Side-chain substitutions in a nanobody against a DUF4369 domain-containing protein

The target is a DUF4369 domain-containing protein from Bacteroidales.

Target sequence: MQKVYCFITLLFMLSCASFESKYIIEGKLKGKTYDGEFIYLVPVEGATAETVDSVQIKDGAFRFEGDASVPSICILRTRPLLRMELQELLVVTEPGTISVILDTESSAKGTPQNEALQLWKEQKRNSDFAYTNINQQLLEADESKKKELKKLQMKYDKEYSNFNYNFVKQYKHTAVGEFVYKMTGFSFTPEQKKELNSL

Starting nanobody (both chains numbered sequentially, with no antibody numbering scheme): EVQLVESGGGVVQPGGSLRLSCVASRITLRMELIAWYRQTPGNQRDWLATILGDGTTSYADSVKGRFTVSRDNAKNTVYLQMNSLRPEDTALYYCRDELRGYWGQGTLVTVSS

A model of the two together, with the target as the first chain:
Amino acid sequence: MQKVYCFITLLFMLSCASFESKYIIEGKLKGKTYDGEFIYLVPVEGATAETVDSVQIKDGAFRFEGDASVPSICILRTRPLLRMELQELLVVTEPGTISVILDTESSAKGTPQNEALQLWKEQKRNSDFAYTNINQQLLEADESKKKELKKLQMKYDKEYSNFNYNFVKQYKHTAVGEFVYKMTGFSFTPEQKKELNSL
Amino acid sequence: EVQLVESGGGVVQPGGSLRLSCVASRITLRMELIAWYRQTPGNQRDWLATILGDGTTSYADSVKGRFTVSRDNAKNTVYLQMNSLRPEDTALYYCRDELRGYWGQGTLVTVSS
Repeated sequence: MQKVYCFITLLFMLSCASFESKYIIEGKLKGKTYDGEFIYLVPVEGATAETVDSVQIKDGAFRFEGDASVPSICILRTRPLLRMELQELLVVTEPGTISVILDTESSAKGTPQNEALQLWKEQKRNSDFAYTNINQQLLEADESKKKELKKLQMKYDKEYSNFNYNFVKQYKHTAVGEFVYKMTGFSFTPEQKKELNSL
Repeated sequence: EVQLVESGGGVVQPGGSLRLSCVASRITLRMELIAWYRQTPGNQRDWLATILGDGTTSYADSVKGRFTVSRDNAKNTVYLQMNSLRPEDTALYYCRDELRGYWGQGTLVTVSS
């Protein structure tokens, strides 16, 4: 009754988001330097000519829209020579309006899984930076310092693994949760995997 | 500073095989999303295959059953095994870190009789 009523009443005046599970990506860039360039929306799995979407940048902006009935992880991509100026960005094609900024550090917000994915990306960047910093110190360390640094690295690896475990647990049964599990689940304990499988 | 380096390209006859390697420096590939692409002159880079951190793989229809992507985290390397090669597979082959947006320089594969 509620679905039928919403369908009839809203279809002529306003779209009911729950009836037409759609994603909308509204992207903005700084200025108009990139007008006329193409932005591509590329699935991380199963990219084909039929699954890759593209639009042109106009007036410093771009827009994608499509079916969000089965959300998936995609990459907003530019031509290769622009990658240093416009950081390519992971997004989730989930229902709602996704606000994107493409710049040297790109971001997405406005829908639950995209906000989660943004936090995950930021934590991954922090973990990568810490790991690289320790590796740089290892190059010049004596054996006593190497032992200390490796212990610290193990601590950070465990902390990052726990972050990802909690992320997957919180976002179980979502596209973003499944993606992070596929990326990081090798580091989970047997007990953690057993718990995740029971959810 | 981060570099992806492809190797293993060359000239091979139709029906032959080649194994491409993608080696990273200054980053660990175990938590990266790595994909293979190829490009012919005048065309966009076409996606071929992707491998996730847990070893889950996916393939474009044009190469499914002939190409296999794999990962060796101990060697910080991703491989593309290409079997039953055809003249249409002649291209410049790239690996890419999808999360960081970095491309390798490419390795040329030529399939000709």

None of these binders has been made or assayed, so every structure and binding effect here is a prediction.

Problem: L52, in the nanobody's CDR2, rests against the target's E45, K182 and M183. What does L52E do?

Solution: It is predicted to impair binding severely, and the starting design remains the current lead. The variant has no reliable modelled position on the target. Glutamate could pair with K182, but the likely cost of placing a charge against M183 and beside the acidic E45 is greater.

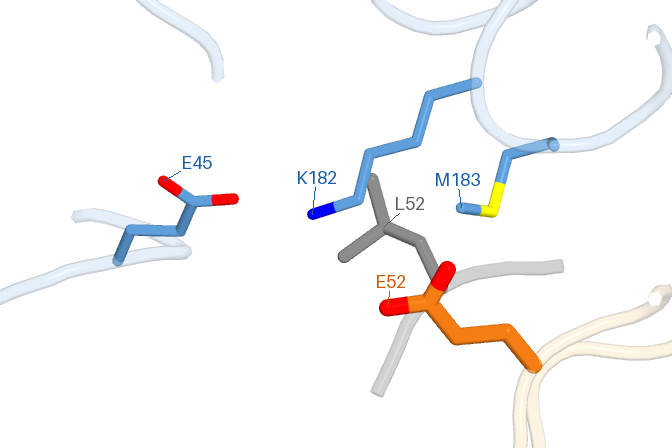
L52E beside target E45, K182 and M183, with the old side chain in gray, the new one in orange and target residues in blue. The close-ups each come from a single predicted structure, whose polar contacts are dashed; the text follows the consensus of the predictions, so the two can differ.

Problem: What if the same leucine, touching target E45, K182 and M183, is shortened by L52A?

Solution: This variant is expected to be a much weaker binder and is dropped. Again, no dependable complex emerges. Alanine adds no charge, which suggests that the site needs nonpolar bulk to fill it.

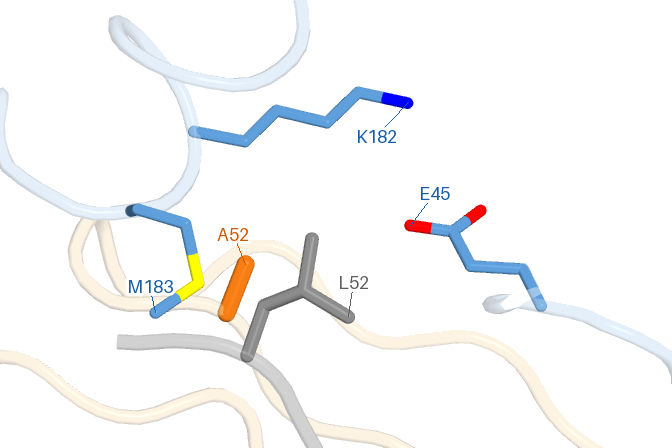
L52A with target E45, K182 and M183.

Problem: In CDR3, E98 lies against target I75 and forms a salt bridge with R77, while R100 bridges to target D128 near the positive K124. How does E98M/R100H fare?

Solution: The pair is predicted to weaken binding greatly and is discarded. Its placement on the target is uncertain. Methionine and a mostly neutral histidine would give up both salt bridges, but the two effects cannot be separated here.

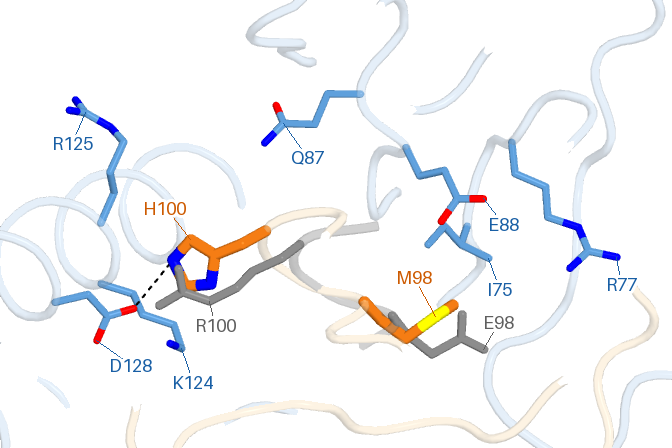
E98M/R100H with target I75, R77, E88, K124 and D128.

Problem: R26, in CDR1, only grazes target T132. Does R26K matter?

Solution: The substitution is predicted to be harmless but brings no gain, so it is not kept. Lysine makes no lasting contact with the target. Both residues are positive, and this position probably lies too far out for the difference to count.

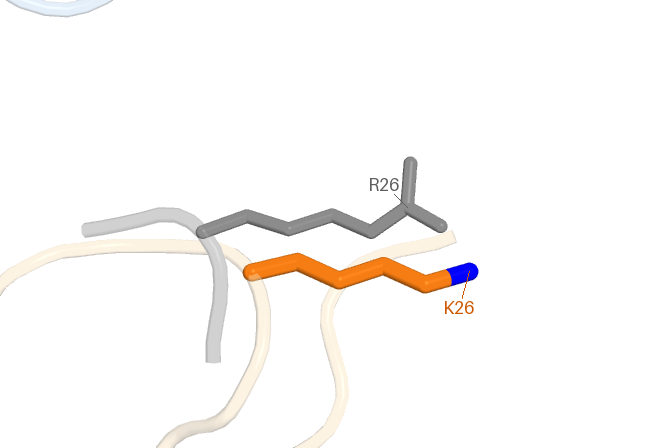
R26K, with no target residue near enough to be drawn.

Problem: T28, also in CDR1, brushes Y131 on a target helix. What follows from T28I?

Solution: T28I is predicted to improve binding, and the variant becomes the current lead. Isoleucine itself only skims target Y131 and N135. Elsewhere, binder E32 gains a hydrogen bond to target Y160 and contact with M183, and binder L52 reaches target F179, although binder R30 and L33 lose some packing. The benefit may come from a resettling of the loop.

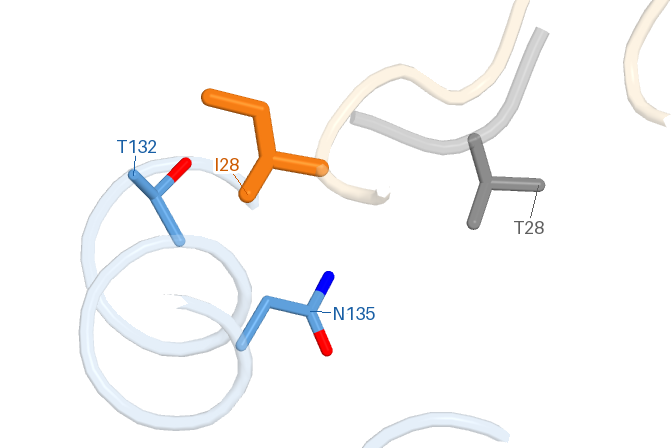
T28I with target T132 and N135, the earlier design superimposed on the variant's pose.

Problem: The neighboring I27 makes slight contact with target N135. What is the effect of I27S?

Solution: A stronger binder is expected, and I27S joins T28I in the current lead. Serine lightly touches target Y131 and D157, while binder L33 regains target V44 and binder L99 meets target W120. A small polar residue may suit this edge position, but its own contacts do not explain the gain.

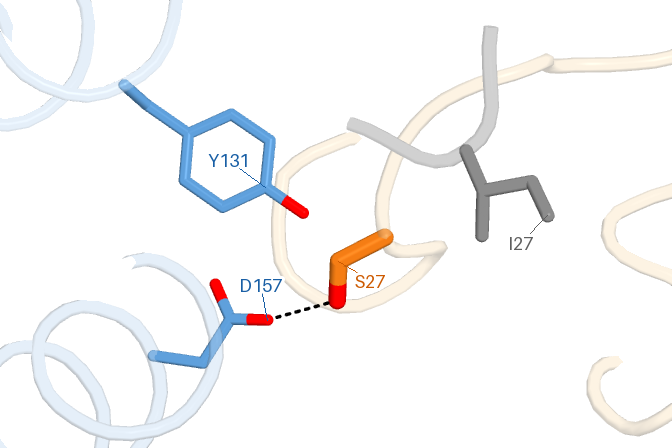
I27S with target Y131 and D157, the earlier design superimposed on the variant's pose.

Problem: S58, in CDR2, sits against E45 in a target loop. How does S58R affect binding?

Solution: It is predicted to be harmful and is set aside. Arginine keeps the contact and adds a salt bridge with E45, so the contacts alone do not account for the loss. Possibly the ion pair fails to repay the cost of immobilizing a long, well-hydrated side chain.

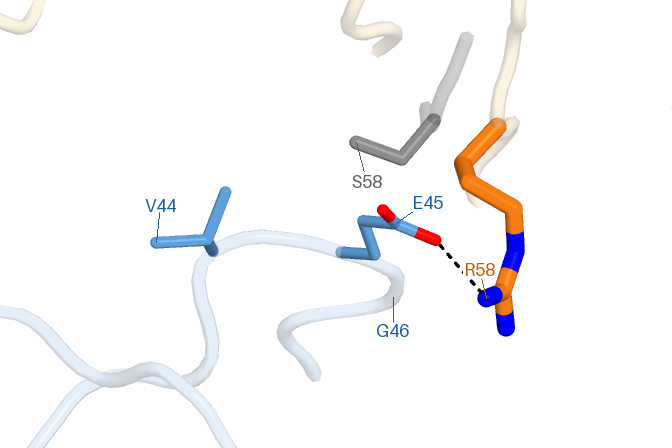
S58R with target V44, E45 and G46.

Problem: L99, in CDR3, nestles against target L90, W120 and K124. What happens with L99K?

Solution: Binding is predicted to weaken sharply, so leucine stays. The variant cannot be placed on the target with confidence. Lysine would bring a charge into a largely hydrophobic patch, next to the positive K124, and both features probably count against it.

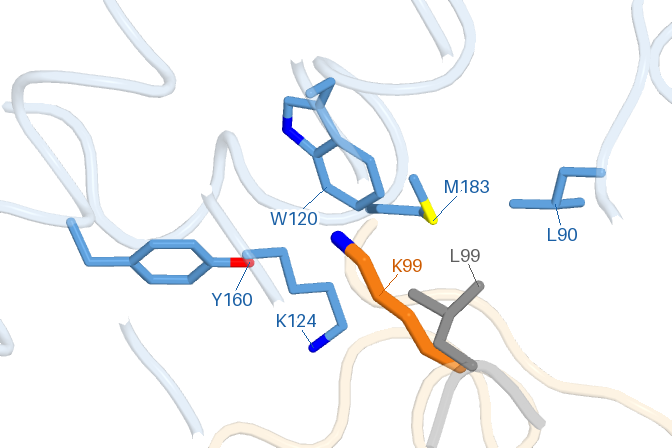
L99K with target L90, W120, K124 and M183, the variant superimposed on the earlier design's pose.

Problem: In CDR1, L29 touches target D157. E32 forms a salt bridge with target K124, hydrogen-bonds to Y160 and lies against M183. What does L29Q/E32I do?

Solution: The variant is expected to be a far weaker binder and is not carried forward. Glutamine just reaches target Y131. Isoleucine still touches K124 and M183 but can make neither polar bond, and binder L52 loses target F179 and K182. Removing the carboxylate is a plausible cause, though L29Q may contribute.

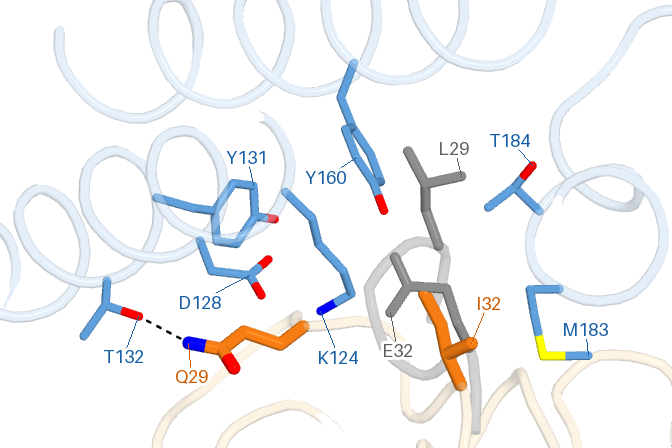
L29Q/E32I with target K124, Y131, Y160 and M183.

Problem: E32D keeps the charge of that glutamate, which engages target K124, Y160 and M183, on a shorter side chain. How does it compare?

Solution: It is predicted to impair binding, and E32 is retained. Aspartate preserves the K124 salt bridge and the M183 contact, but loses the hydrogen bond to Y160 and sits near the target's negative D128. Reach appears to matter here as well as charge.

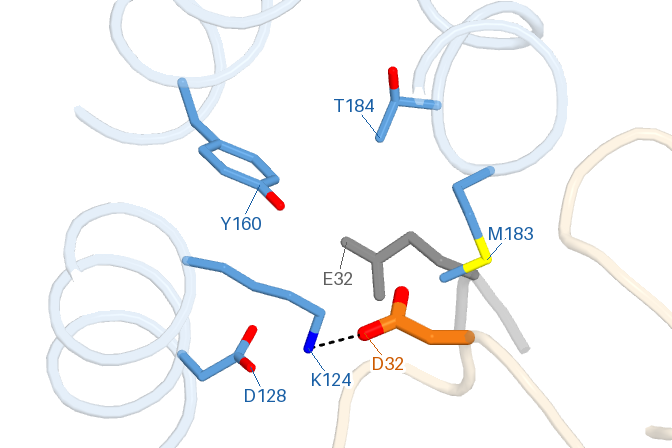
E32D with target K124, D128, Y160 and M183.

Problem: In the current lead, L52 contacts target F179, K182 and M183. What comes of L52F?

Solution: L52F is predicted to strengthen binding and is added to the current lead. The ring keeps those partners and also reaches target E45, while binder I28 gains contact with target N135 and a backbone hydrogen bond to T132. A larger nonpolar surface probably fills the site better, consistent with the predicted losses for alanine and glutamate.

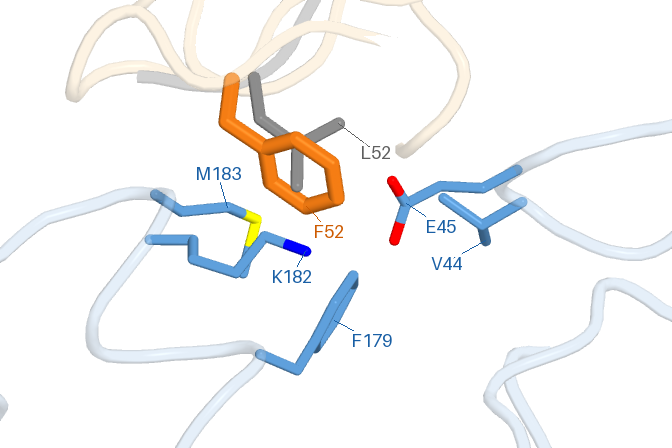
L52F with target E45, F179, K182 and M183.

Problem: R30, in CDR1, forms salt bridges with target D128 and D157, hydrogen-bonds to S127 and lies along Y131 and Y160. Binder E32 still engages target K124, Y160 and M183. What is the result of R30T/E32V?

Solution: The combination is predicted to be very harmful and is rejected. Threonine makes only glancing contact with K124 and D128, and valine keeps just M183. Losing the salt bridges and hydrogen bonds at both positions is the likely reason, with the share of each unknown.

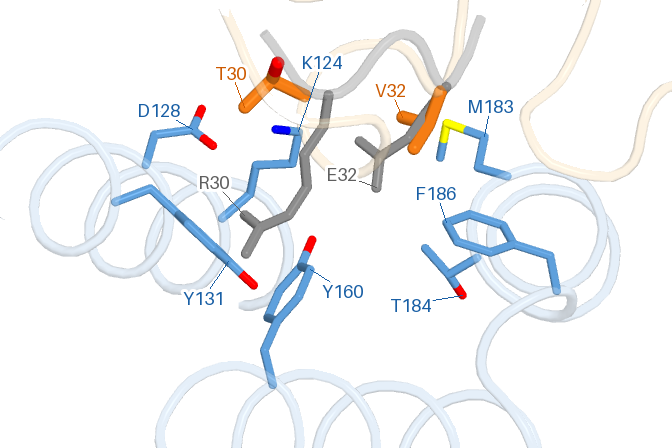
R30T/E32V with target K124, D128, Y131, Y160 and M183.

Problem: D54, in CDR2, touches target K182, and their backbones share a hydrogen bond. What does D54L change?

Solution: Predicted binding is about the same, and the current lead stands. Leucine preserves the backbone bond and spreads over target Y181, K182, G185 and F186. The added contact brings no evident benefit, perhaps because the main chain does the useful work here.

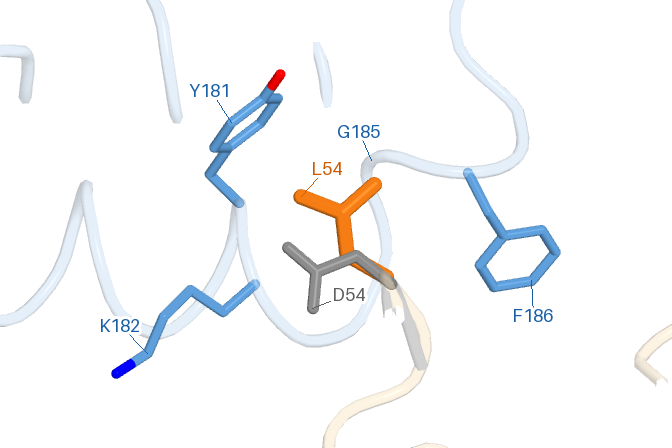
D54L with target Y181, K182, G185 and F186.

Problem: Binder S58 now only skims target E45 and G46. Does S58T make a difference?

Solution: It is predicted to be neutral and is not adopted. Threonine forms a hydrogen bond to the backbone of E45. Taken with the arginine result, this suggests that either small hydroxyl-bearing residue fits beside this loop.

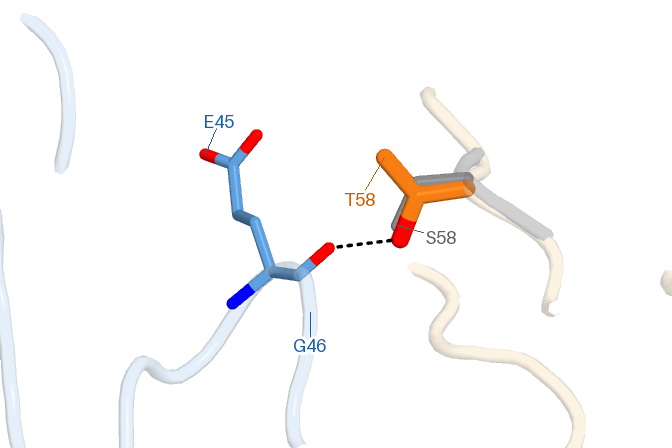
S58T with target E45 and G46.

Problem: In CDR3, R96 forms a salt bridge with target E88 but also lies against the positive R77. Binder E98 bridges to that same R77 and touches target I75. How does R96K/E98G fare?

Solution: The pair is predicted to improve binding, and both substitutions enter the current lead. Lysine keeps the E88 bridge and, though still near R77, no longer presses against it. Glycine gives up the R77 bridge and only brushes target E88 and L90. Binder L29 gains target D128 and Y131, and framework Q44 hydrogen-bonds to target Y40, while binder I28 loses its hold on T132 and N135. Less crowding or a more flexible loop may help, but neither substitution can be credited alone. The E98 salt bridge is evidently dispensable in this setting.

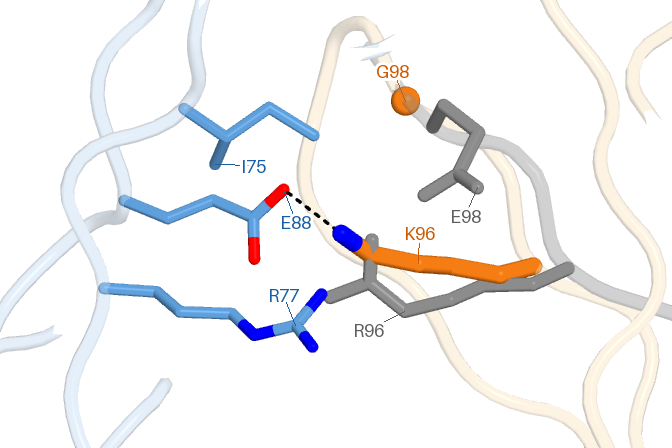
R96K/E98G with target I75, R77 and E88.

Problem: Binder F52 is surrounded by target E45, F179, K182 and M183. What does F52K do?

Solution: A much weaker binder is expected, so phenylalanine stays. Lysine retains only M183, the nanobody changes position, and binder L29 loses target D128 and Y131. With both charges now disfavored at position 52, the site seems to require a large nonpolar group despite its charged neighbors.

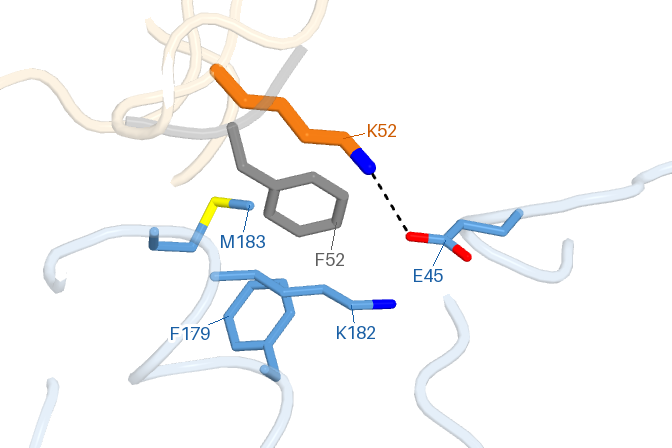
F52K with target E45, F179, K182 and M183.

Problem: G53, in CDR2, makes a main-chain hydrogen bond with the backbone of target K182. What is the effect of G53D?

Solution: It is predicted to weaken binding greatly and is not kept. The backbone bond disappears, aspartate lies against target M183 and F186, and binder E32 loses its bond to target Y160. Glycine probably permits a close approach that aspartate blocks, and the new charge lands on a nonpolar surface.

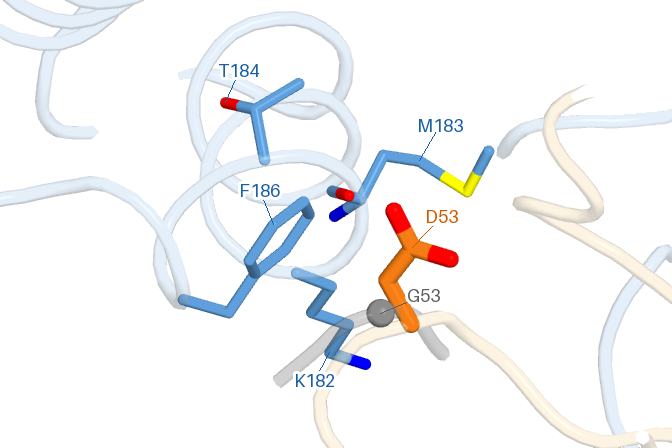
G53D with target K182, M183, T184 and F186.

Problem: Binder R30 bridges to target D128 and D157 and rests against Y160, while G101 in CDR3 lightly touches target R83 and E88. What happens with R30A/G101A?

Solution: This variant is predicted to impair binding severely, leaving the current lead unchanged. A30 has no persistent target contact, and A101 just reaches target R83, M84 and Q87. The nanobody moves, and binder R26 now meets target S127 and Y131. Loss of the R30 salt bridges is a likely cause, in keeping with R30T/E32V, but neither variant changes R30 alone.

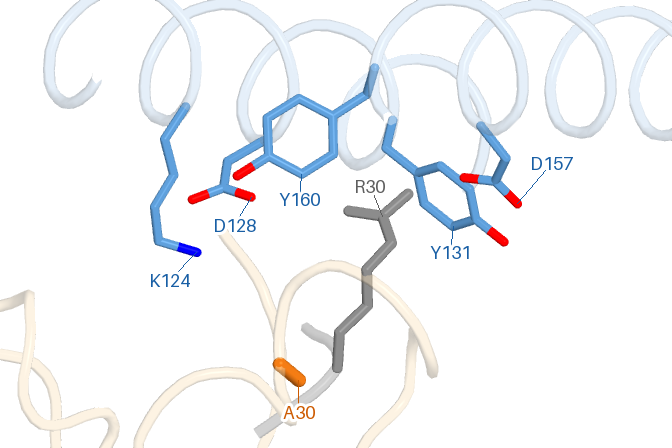
R30A with target K124, D128, Y131, D157 and Y160.

The best design overall carries I27S/T28I/L52F/R96K/E98G. It is expected to be a much stronger binder than the starting nanobody, and its interface is modelled with confidence.

Final sequence: EVQLVESGGGVVQPGGSLRLSCVASRSILRMELIAWYRQTPGNQRDWLATIFGDGTTSYADSVKGRFTVSRDNAKNTVYLQMNSLRPEDTALYYCKDGLRGYWGQGTLVTVSS

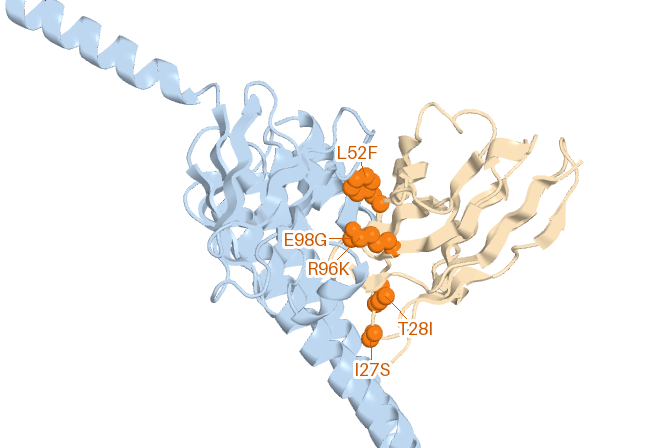
The whole final complex, with the target in pale blue, the binder in pale orange and the side chains that differ from the start as orange spheres.

For this target, the predictions favor nonpolar packing combined with well-placed charges. Binder position 52 does best with a large hydrophobic residue, phenylalanine among those tried, against target F179, K182 and M183. Beside it, G53 lets the backbone bond to target K182, while position 54 accepts aspartate or leucine. Binder L99 suits the hydrophobic patch around target W120.

The predictions also favor a full-length glutamate at binder position 32, reaching target K124 and Y160. Binder R30, paired with target D128 and D157, and R100, paired with D128, appear worth keeping, though each was only changed together with another residue. Lysine at 96, facing target E88, is favored along with glycine at 98, as are serine at 27 and isoleucine at 28. The framework residues Y37, Q44, R45 and W47 also contact the target but were never varied.

The predictions argue against a charge or a small side chain at binder position 52, aspartate at 53, lysine at 99, a shorter acid at 32, and arginine in place of serine or threonine at 58. An extra salt bridge or a broader contact does not by itself improve predicted binding.